Designing a Minibinder Against a PIN Domain Protein

The target is a PIN domain protein, and the sequence used here may represent only one domain of it.

Target sequence: MPVANSRYLIDNNLFIAATKSGWTRSTDLLTYLLDGPFELIGDEALYFEYDKWAKILGAHDLFNYLARRVIINNPTEGEISKCTPFFETGFADIIHAATCLGVDAVLITNDNHFNEIKKSKLIEVWSITEAIKRLSPPINPP

The site is made of helical segments and neighbouring loops. The target's helices present the nonpolar side chains of Ala45, Phe48, Ile80, Phe91, Ala92, Ile94 and Ile95, along with the acidic Glu44, Glu49 and Glu77 and the polar Ser81 and Thr84. Its loops contribute Asn74, Pro75, Glu88, Thr89 and Gly90. The binder is a helical miniprotein of 72 residues.

Starting binder sequence: DFKEDILKFYAKYKGSNYILFKFFYEFAVKNEDSGLSKKELFELAKKEFKKKYPDYFDEKLLEDFRKYLLKN

Co-folded model of the target and the binder:
Amino acid sequence: MPVANSRYLIDNNLFIAATKSGWTRSTDLLTYLLDGPFELIGDEALYFEYDKWAKILGAHDLFNYLARRVIINNPTEGEISKCTPFFETGFADIIHAATCLGVDAVLITNDNHFNEIKKSKLIEVWSITEAIKRLSPPINPP
Amino acid sequence: DFKEDILKFYAKYKGSNYILFKFFYEFAVKNEDSGLSKKELFELAKKEFKKKYPDYFDEKLLEDFRKYLLKN
């Protein structure tokens, strides 16, 4: 399938996966997304979560790079309302989904809280593994 | 209901206070079956928020939110 979408919202679990255990395929994916011609979309909740995890993991340089690349596009009330029924508890999850709905962005996440909205096809949700398969990030360092 | 009003007000709010809205939403979910009114839930959440996050306590925002809740 061709990559029809050029907009991605990168959930914090990819950020964590890319940094926690050295250089992995998640790191290849994150680097590819940051350096590539893609639009990286975020919301206020995402920014807060990145800052938190950057401090926990000591990944301030990567956070600073993410912060410069991510364009904040907070969702409207209508978008939030459409996404709300698919979630029980997660405030951030609702906001991320609604952001993706509003700008037609793909949500990249391994969080299973998005399974219901993924099944509904209201937004496009890719696991980290699915994103690697679809985007084919180069292996770095070779 | 209370959690939906939090989301609606958050969507309309032009400032930045993510921590406050997240706390109120999580409080609303946790107390969904409490039998408390919106007003009671708001006042309890406000009291607990001030204790936990005093630096993020925004009296003007909270009064605007309170007015929004009572209107709906």
């Amino acid at each position: 399938m061709p990559v029809a979408n050029s907009r991605y919202l990168i959930d914090n679990n990819l950020f964590i996966a890319a940094t926690k255990s050295g250089w992995t395929r998640s790191t290849d994916l994150l680097t590819y997304l940051l350096d590539g011609p893609f639009e990286l979309i975020g919301d206020e909740a995402l920014y807060f979560e990145y800052d938190k995890w950057a401090k926990i993991l000591g990944a301030h340089d990567l956070f600073n790079y993410l912060a410069r690349r991510v364009i904040i596009n907070n969702p409207t009330e209508g978008e939030i309302s459409k996404c709300t029924p698919f979630f029980e508890t997660g405030f951030a999850d609702i906001i991320h989904a609604a952001t993706c709905l509003g700008v037609d962005a793909v949500l990249i996440t391994n969080d299973n809280h998005f399974n219901e909205i993924k099944k509904s096809k209201l937004i496009e949700v890719w696991s980290i593994t699915e994103a690697i398969k679809r985007l084919s990030p180069p292996i770095n360092p070779p | 209901d209370f959690k939906e009003d939090i989301l609606k007000f958050y969507a309309k709010y032009k400032g930045s206070n993510y921590i406050l809205f997240k706390f109120f939403y999580e409080f609303a979910v946790k107390n969904e079956d409490s039998g408390l009114s919106k007003k009671e839930l708001f006042e309890l959440a406000k009291k607990e928020f001030k204790k936990k996050y005093p630096d993020y306590f925004d009296e003007k925002l909270l009064e605007d939110f309170r007015k929004y809740l009572l209107k709906n």

The binder initially meets the site with its first two helices and the loop between them. Its Leu7, Tyr10, Tyr18, Phe21, Lys22 and Tyr25 surround the target's Phe91, while its Tyr10, Ser16 and the backbone at positions 17 and 18 form hydrogen bonds with the target's Glu44.

All structures and effects described here come from computer prediction, not from measurement. Each mutant is made from the best design so far, called the incumbent, and is compared with it. Edits are always made in the binder.

1. Tyr10 to Arg, together with Val29 to Ala, is predicted to be strongly deleterious. In the incumbent, Tyr10 on the first helix packs against the target's Phe91 and Ile95 and forms a hydrogen bond with its Glu44. Val29, on the second helix, only grazes the target's Glu88 and Thr89. The mutant cannot be placed reliably, so its new contacts are unknown. Exchanging an aromatic ring for a charged chain beside nonpolar residues is a plausible cause, but the two edits cannot be judged separately. Neither is kept.

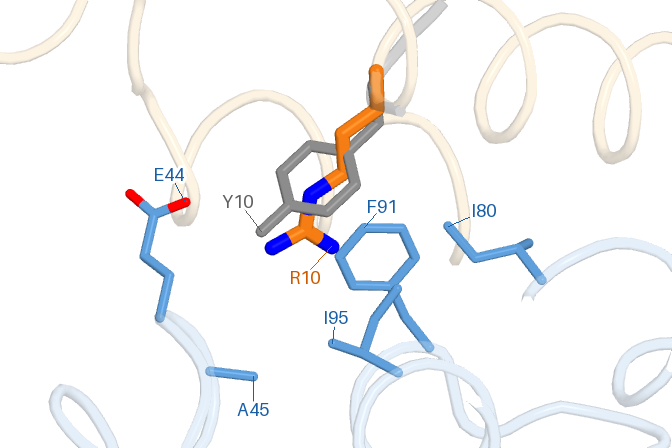
Tyr10 to Arg, laid onto the earlier design's pose near target Glu44, Phe91 and Ile95, with the old side chain in gray, the new one in orange and target residues in blue. In every panel, a dashed line is a polar contact in that particular model; the description keeps to bonds found in a majority of the models.

2. The edit Phe21 to Tyr is predicted to be deleterious. Both rings pack against the target's Phe91 from the second helix, but in the mutant the binder's Tyr10 loses its hydrogen bond to the target's Glu44. Tyrosine differs from phenylalanine only by a hydroxyl, which finds no partner on the target here. The position may be poorly suited to that extra polar group, and Phe21 stays.

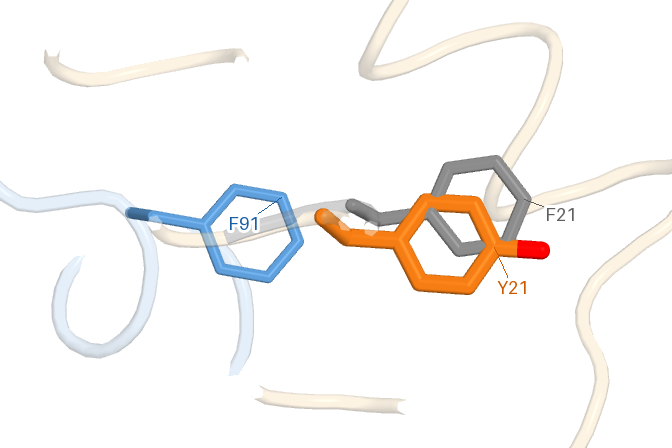
Phe21 to Tyr beside the target's Phe91.

3. Changing Tyr18 to Leu has a strongly deleterious predicted effect. Tyr18, early in the second helix, lies against the target's Glu44, Ala45, Phe48 and Phe91, and its backbone forms a hydrogen bond with Glu44. With leucine there is no dependable model of the complex. Its branched side chain may fit this surface badly, although without new contacts to inspect the cause remains uncertain. The edit is discarded.

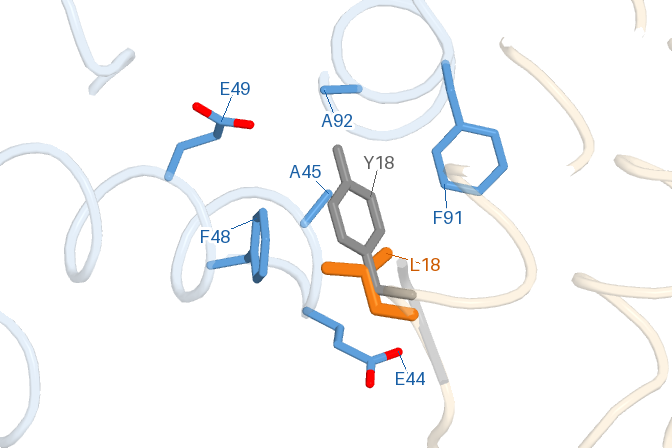
Tyr18 to Leu near the target's Glu44, Ala45, Phe48 and Phe91.

4. Lys8 to Ser is predicted to be neutral. Lysine on the first helix packs against the target's Glu77, and serine forms a hydrogen bond with the same residue. One modest interaction appears to stand in for another, which suggests that the positive charge contributes little in this design. The incumbent is unchanged.

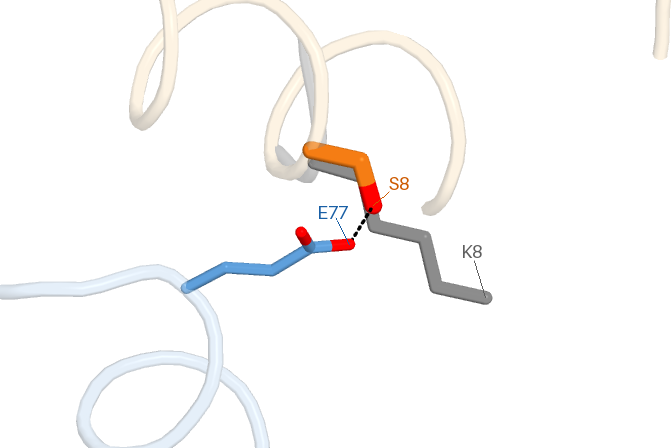
Lys8 to Ser beside the target's Glu77.

5. For Lys12 to Ser, the predicted effect is neutral. Lys12, about a helical turn beyond position 8, makes only glancing contact with the target's Glu77, and serine makes no consistent contact at all. There seems to be little to lose at this edge of the interface, and the edit is not adopted.

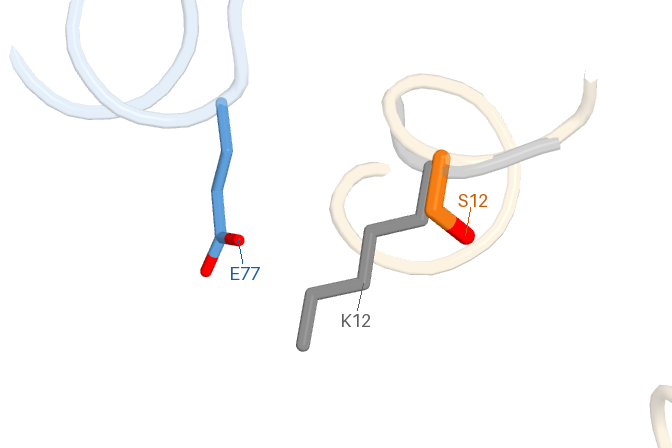
Lys12 to Ser near the target's Glu77.

6. Tyr25 to Phe is predicted to be beneficial. Tyrosine on the second helix packs against the target's Phe91 and Ile94, and phenylalanine keeps these contacts while also reaching Thr89. Elsewhere, the binder's Tyr18 gains a hydrogen bond to the target's Glu49. Burying a hydroxyl without a partner costs favorable interactions with water, so removing it may let the ring settle more comfortably on this largely nonpolar patch. The mutant becomes the incumbent.

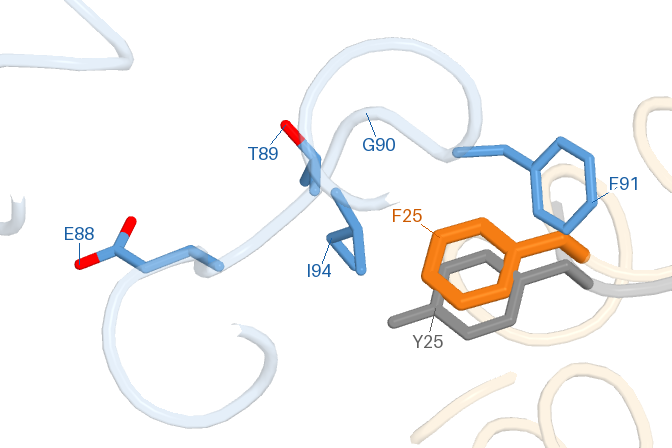
Tyr25 to Phe near the target's Thr89, Phe91 and Ile94.

7. The prediction for Lys8 to Phe is neutral. Where lysine packs against the target's Glu77, the ring also covers Ile80 and Ser81. However, the binder's Leu7 loses contact with the target's Thr84, and its Tyr18 loses the hydrogen bond to Glu49. The local gain may be offset by these losses, which is why an edit must be read across the whole interface. The incumbent retains Lys8.

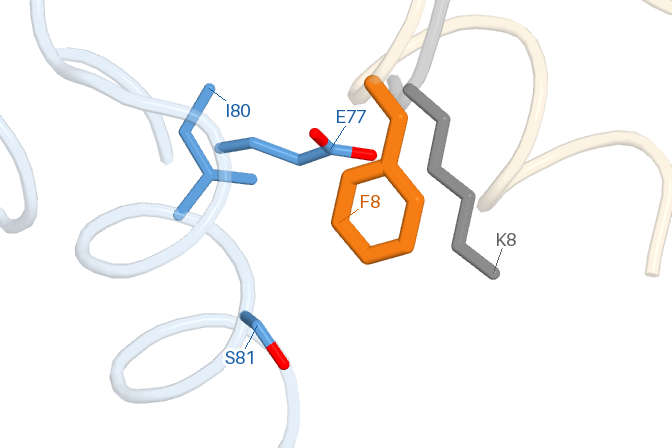
Lys8 to Phe near the target's Glu77, Ile80 and Ser81.

8. Ala11 to Ile, combined with Lys22 to Glu, is predicted to be beneficial. On the first helix, alanine touches the target's Glu77, whereas isoleucine reaches the nonpolar Pro75 and Ile95. On the second, Lys22 forms a salt bridge with the target's Glu49 but also lies near the like charge of its Lys52. Glutamate gives up both relationships and still packs against Phe91. The binder's Glu4 now packs against and hydrogen bonds with the target's Ser81, and its Leu7 trades Thr84 for Ile95. The binder's Tyr10 and Ser16 lose their hydrogen bonds to Glu44, so these are evidently not essential. Better nonpolar packing and relief of repulsion are both possible explanations, and neither edit can take the credit alone. Both are carried into the new incumbent.

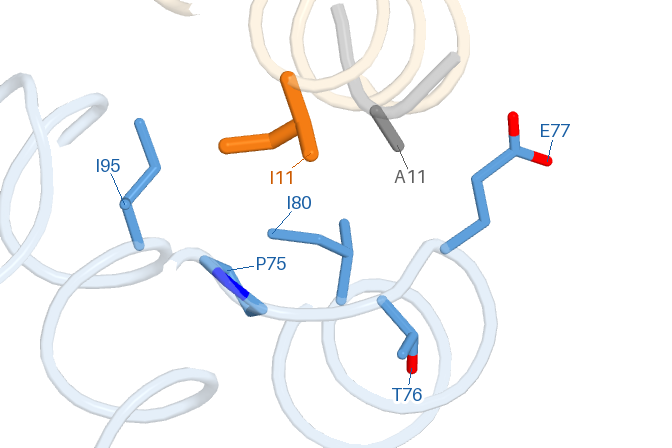
Ala11 to Ile near the target's Pro75, Glu77 and Ile95.

9. Pairing Leu7 to Lys with Ile19 to Met is predicted to be strongly deleterious. Leu7 on the first helix nestles among the target's Ile80, Phe91, Ile94 and Ile95, while Ile19 on the second rests on its Phe48. No trustworthy arrangement of the mutant complex emerges. Introducing a charge into the hydrophobic cluster seems the likelier problem, since methionine remains nonpolar, but the edits are not tested apart. Both are rejected.

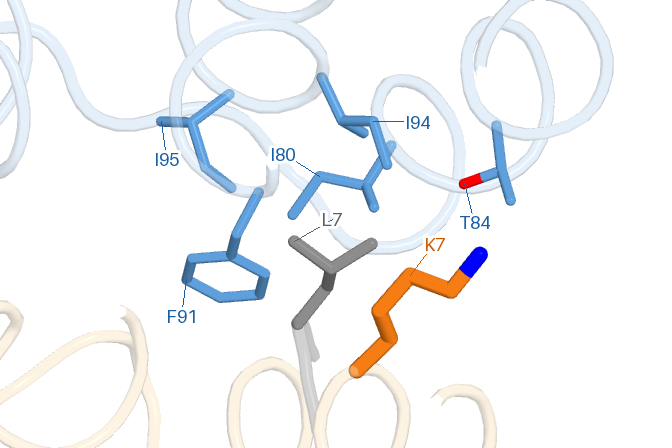
Leu7 to Lys near the target's Ile80, Phe91, Ile94 and Ile95.

10. Ile11 to Phe and Phe21 to Leu together give a strongly deleterious prediction. The ring at position 11 keeps the target's Pro75 and Ile95 and adds Asn74 and Ile80. Leucine at position 21 still touches the target's Phe91, and the binder's Lys12 gains a salt bridge with its Glu77. These contacts do not explain the decline. The new ring may be too bulky, or leucine may fit Phe91 less well than phenylalanine does. The incumbent stands.

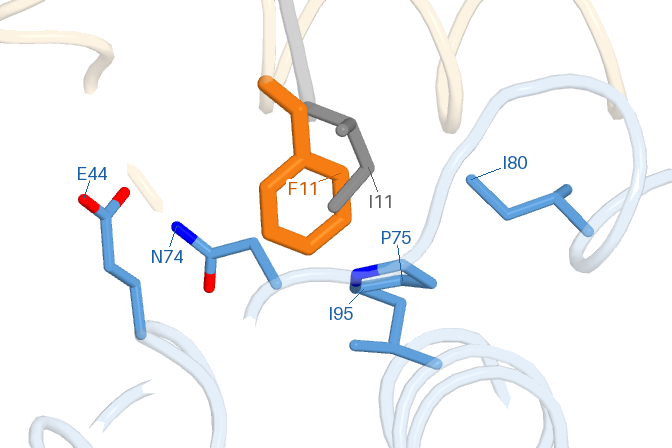
Ile11 to Phe near the target's Asn74, Pro75, Ile80 and Ile95.

11. Ile6 to Leu is predicted to be deleterious. Isoleucine on the first helix only brushes the target's Phe91, and leucine has no lasting contact with the target. The binder's Glu22 also loses Phe91, while its Ile11 gains the target's Thr76 and Glu77 and its Lys12 gains Glu77. This pattern suggests a small shift of the binder, perhaps because the differently branched side chain alters how its helices pack. Ile6 is retained.

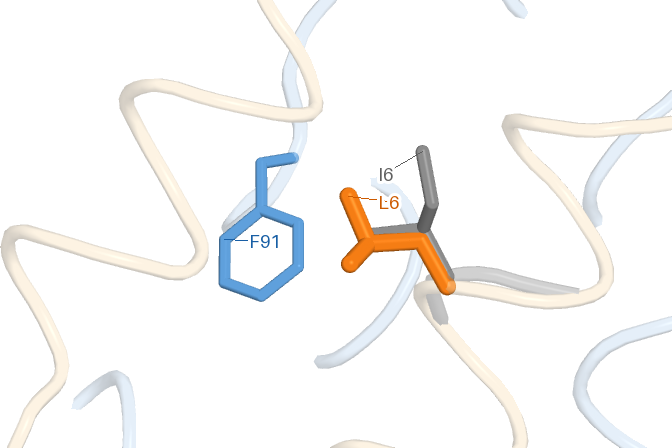
Ile6 to Leu near the target's Phe91.

12. With Val29 to Leu, the predicted effect is deleterious. Both side chains pack against Thr89 in a loop of the target, so the contacts offer no clear explanation. Compact valine may simply fit this margin better than the longer leucine. The edit is dropped.

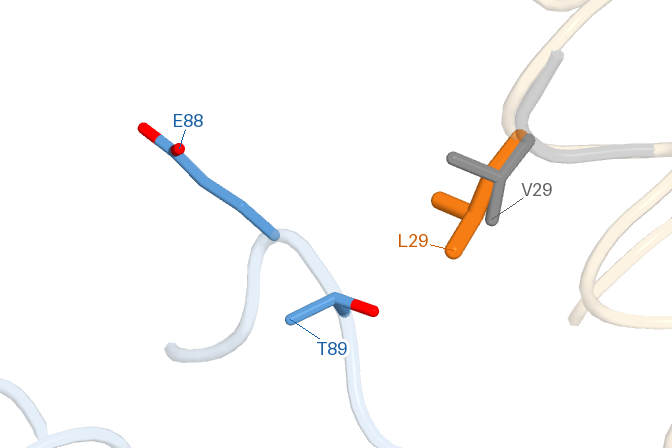
Val29 to Leu near the target's Glu88 and Thr89.

13. Tyr68 to Met is predicted to be neutral. Tyr68 sits on the binder's fourth helix and only skims the target's Glu77, and methionine makes no persistent contact. Losing so marginal an interaction appears to cost little, and the incumbent remains in place.

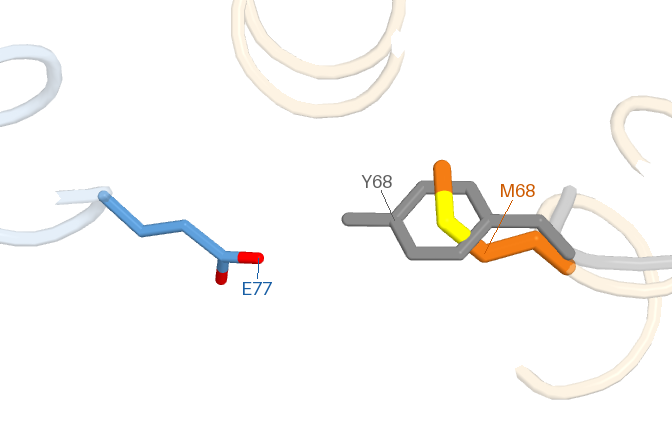
Tyr68 to Met near the target's Glu77.

14. The edit Lys8 to Met is predicted to be strongly deleterious. In the present incumbent, lysine packs against the target's Glu77 and Ile80 and forms a hydrogen bond with Ser81. Methionine touches the same residues without that bond. The binder's Glu4 also loses its packing on Ser81, and its Phe25 loses the target's Gly90. These changes may reflect a less settled interface, but they do not readily account for so large an effect. Methionine is not kept.

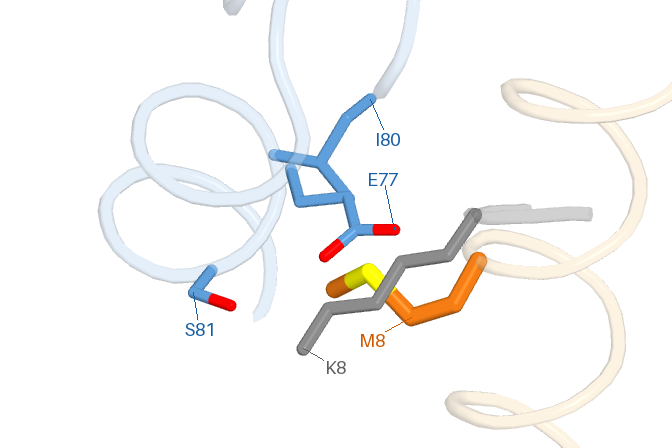
Lys8 to Met near the target's Glu77, Ile80 and Ser81.

15. Replacing Tyr18 with Thr is predicted to be neutral. Tyrosine packs against the target's Ala45, Phe48 and Phe91 and forms a hydrogen bond with Glu49. Threonine keeps only Phe48, while the binder's Tyr10 gains contact with the target's Glu44. A ring at position 18 is therefore not essential to this design. The contrast with leucine in mutant 3 could reflect side-chain shape or the edits adopted since then. The incumbent keeps Tyr18.

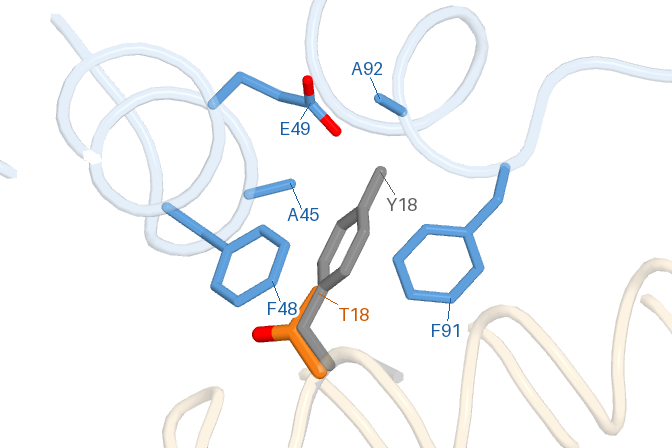
Tyr18 to Thr near the target's Ala45, Phe48, Glu49 and Phe91.

16. Phe25 to Tyr, along with Val29 to His, is predicted to be deleterious. Tyrosine keeps the target's Thr89, Gly90 and Phe91 but loses Ile94, and histidine, like valine, packs against Thr89. The binder's Lys3 gains a hydrogen bond to the backbone of the target's Glu88. The result agrees with the preference for phenylalanine in mutant 6, although a larger residue at position 29 may also contribute, as mutant 12 suggests. Neither edit is carried forward.

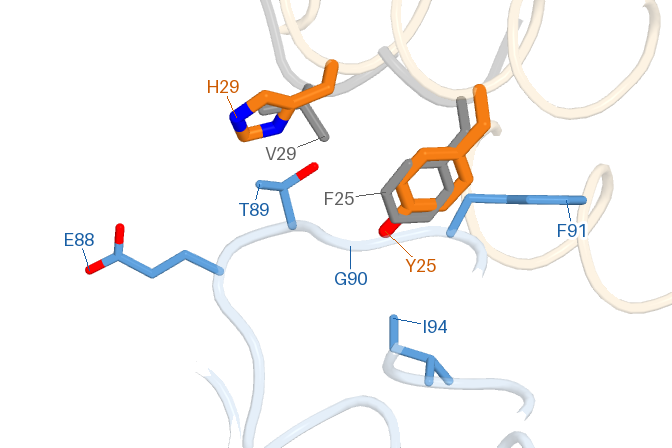
Phe25 to Tyr and Val29 to His near the target's Thr89, Gly90, Phe91 and Ile94.

17. Lys8 to Phe, now made in the design carrying Ile11 and Glu22, is predicted to be beneficial. The ring packs against the target's Glu77 and Ile80, as lysine does, and gives up the hydrogen bond to Ser81. The binder's Tyr10 gains contact with the target's Ala45, and its Tyr18 gains packing on Glu49 and Ala92. The same edit is neutral in mutant 7, so its value appears to depend on the surrounding residues. Methionine also forfeits the Ser81 bond and is nonpolar, which suggests that the shape of the ring matters more than either feature. The mutant becomes the incumbent.

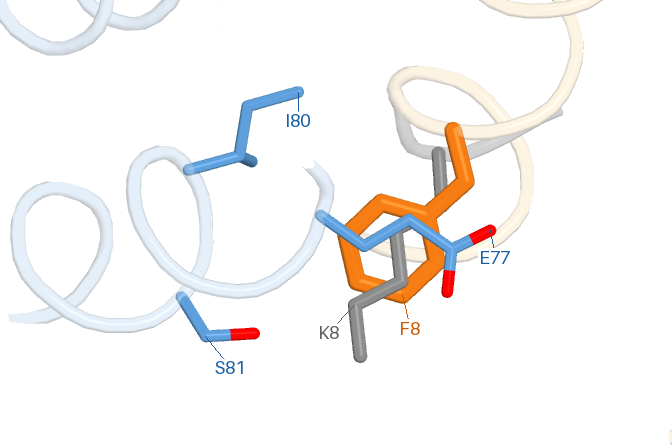
Lys8 to Phe near the target's Glu77, Ile80 and Ser81.

The best design overall is mutant 17, which carries Lys8 to Phe, Ala11 to Ile, Lys22 to Glu and Tyr25 to Phe. It is predicted to be a large improvement on the start, and its interface is modelled with confidence.

Final binder sequence: DFKEDILFFYIKYKGSNYILFEFFFEFAVKNEDSGLSKKELFELAKKEFKKKYPDYFDEKLLEDFRKYLLKN

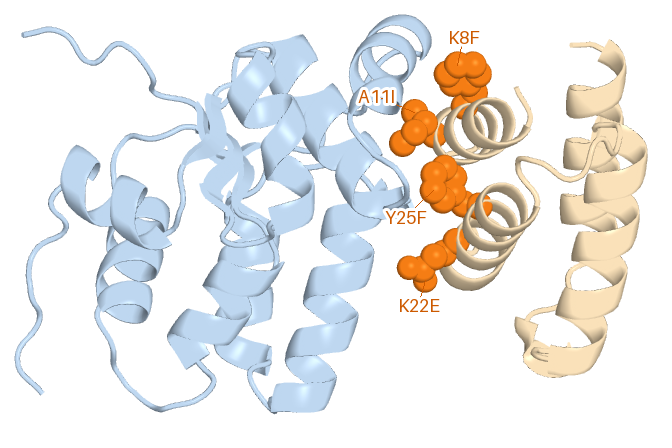
The whole final complex, with the target in pale blue, the binder in pale orange and the side chains that differ from the start as orange spheres.

The predictions favor a binder that encloses the target's Phe91 and covers the adjacent Ile80, Ile94 and Ile95 with well-fitted nonpolar side chains. Leu7, Tyr10, Phe21 and Phe25 form the heart of this surface, with phenylalanine preferred to tyrosine at both 21 and 25. Ile11 extends it toward the target's Pro75 and is favored jointly with Glu22. In that setting, Phe8 suits the target's Glu77 and Ile80. The binder's Tyr18 and Ile19 cover the target's Phe48, though threonine is tolerated at 18. At the rim, the binder's Glu4, Tyr18, Glu26 and Tyr68 form modelled hydrogen bonds with the target's Ser81, Glu49, Thr89 and Glu77, respectively, while binder positions 12 and 68 each tolerate the substitution tried.

The predictions disfavor methionine at binder position 8 and leucine at 6, 18 or 29, where the original isoleucine, tyrosine and valine do better. They also caution against a positive charge at 7 or 10 and against combining Phe11 with Leu21, though this evidence comes only from paired edits. Above all, they favor a close fit around the target's Phe91 over simply adding contacts.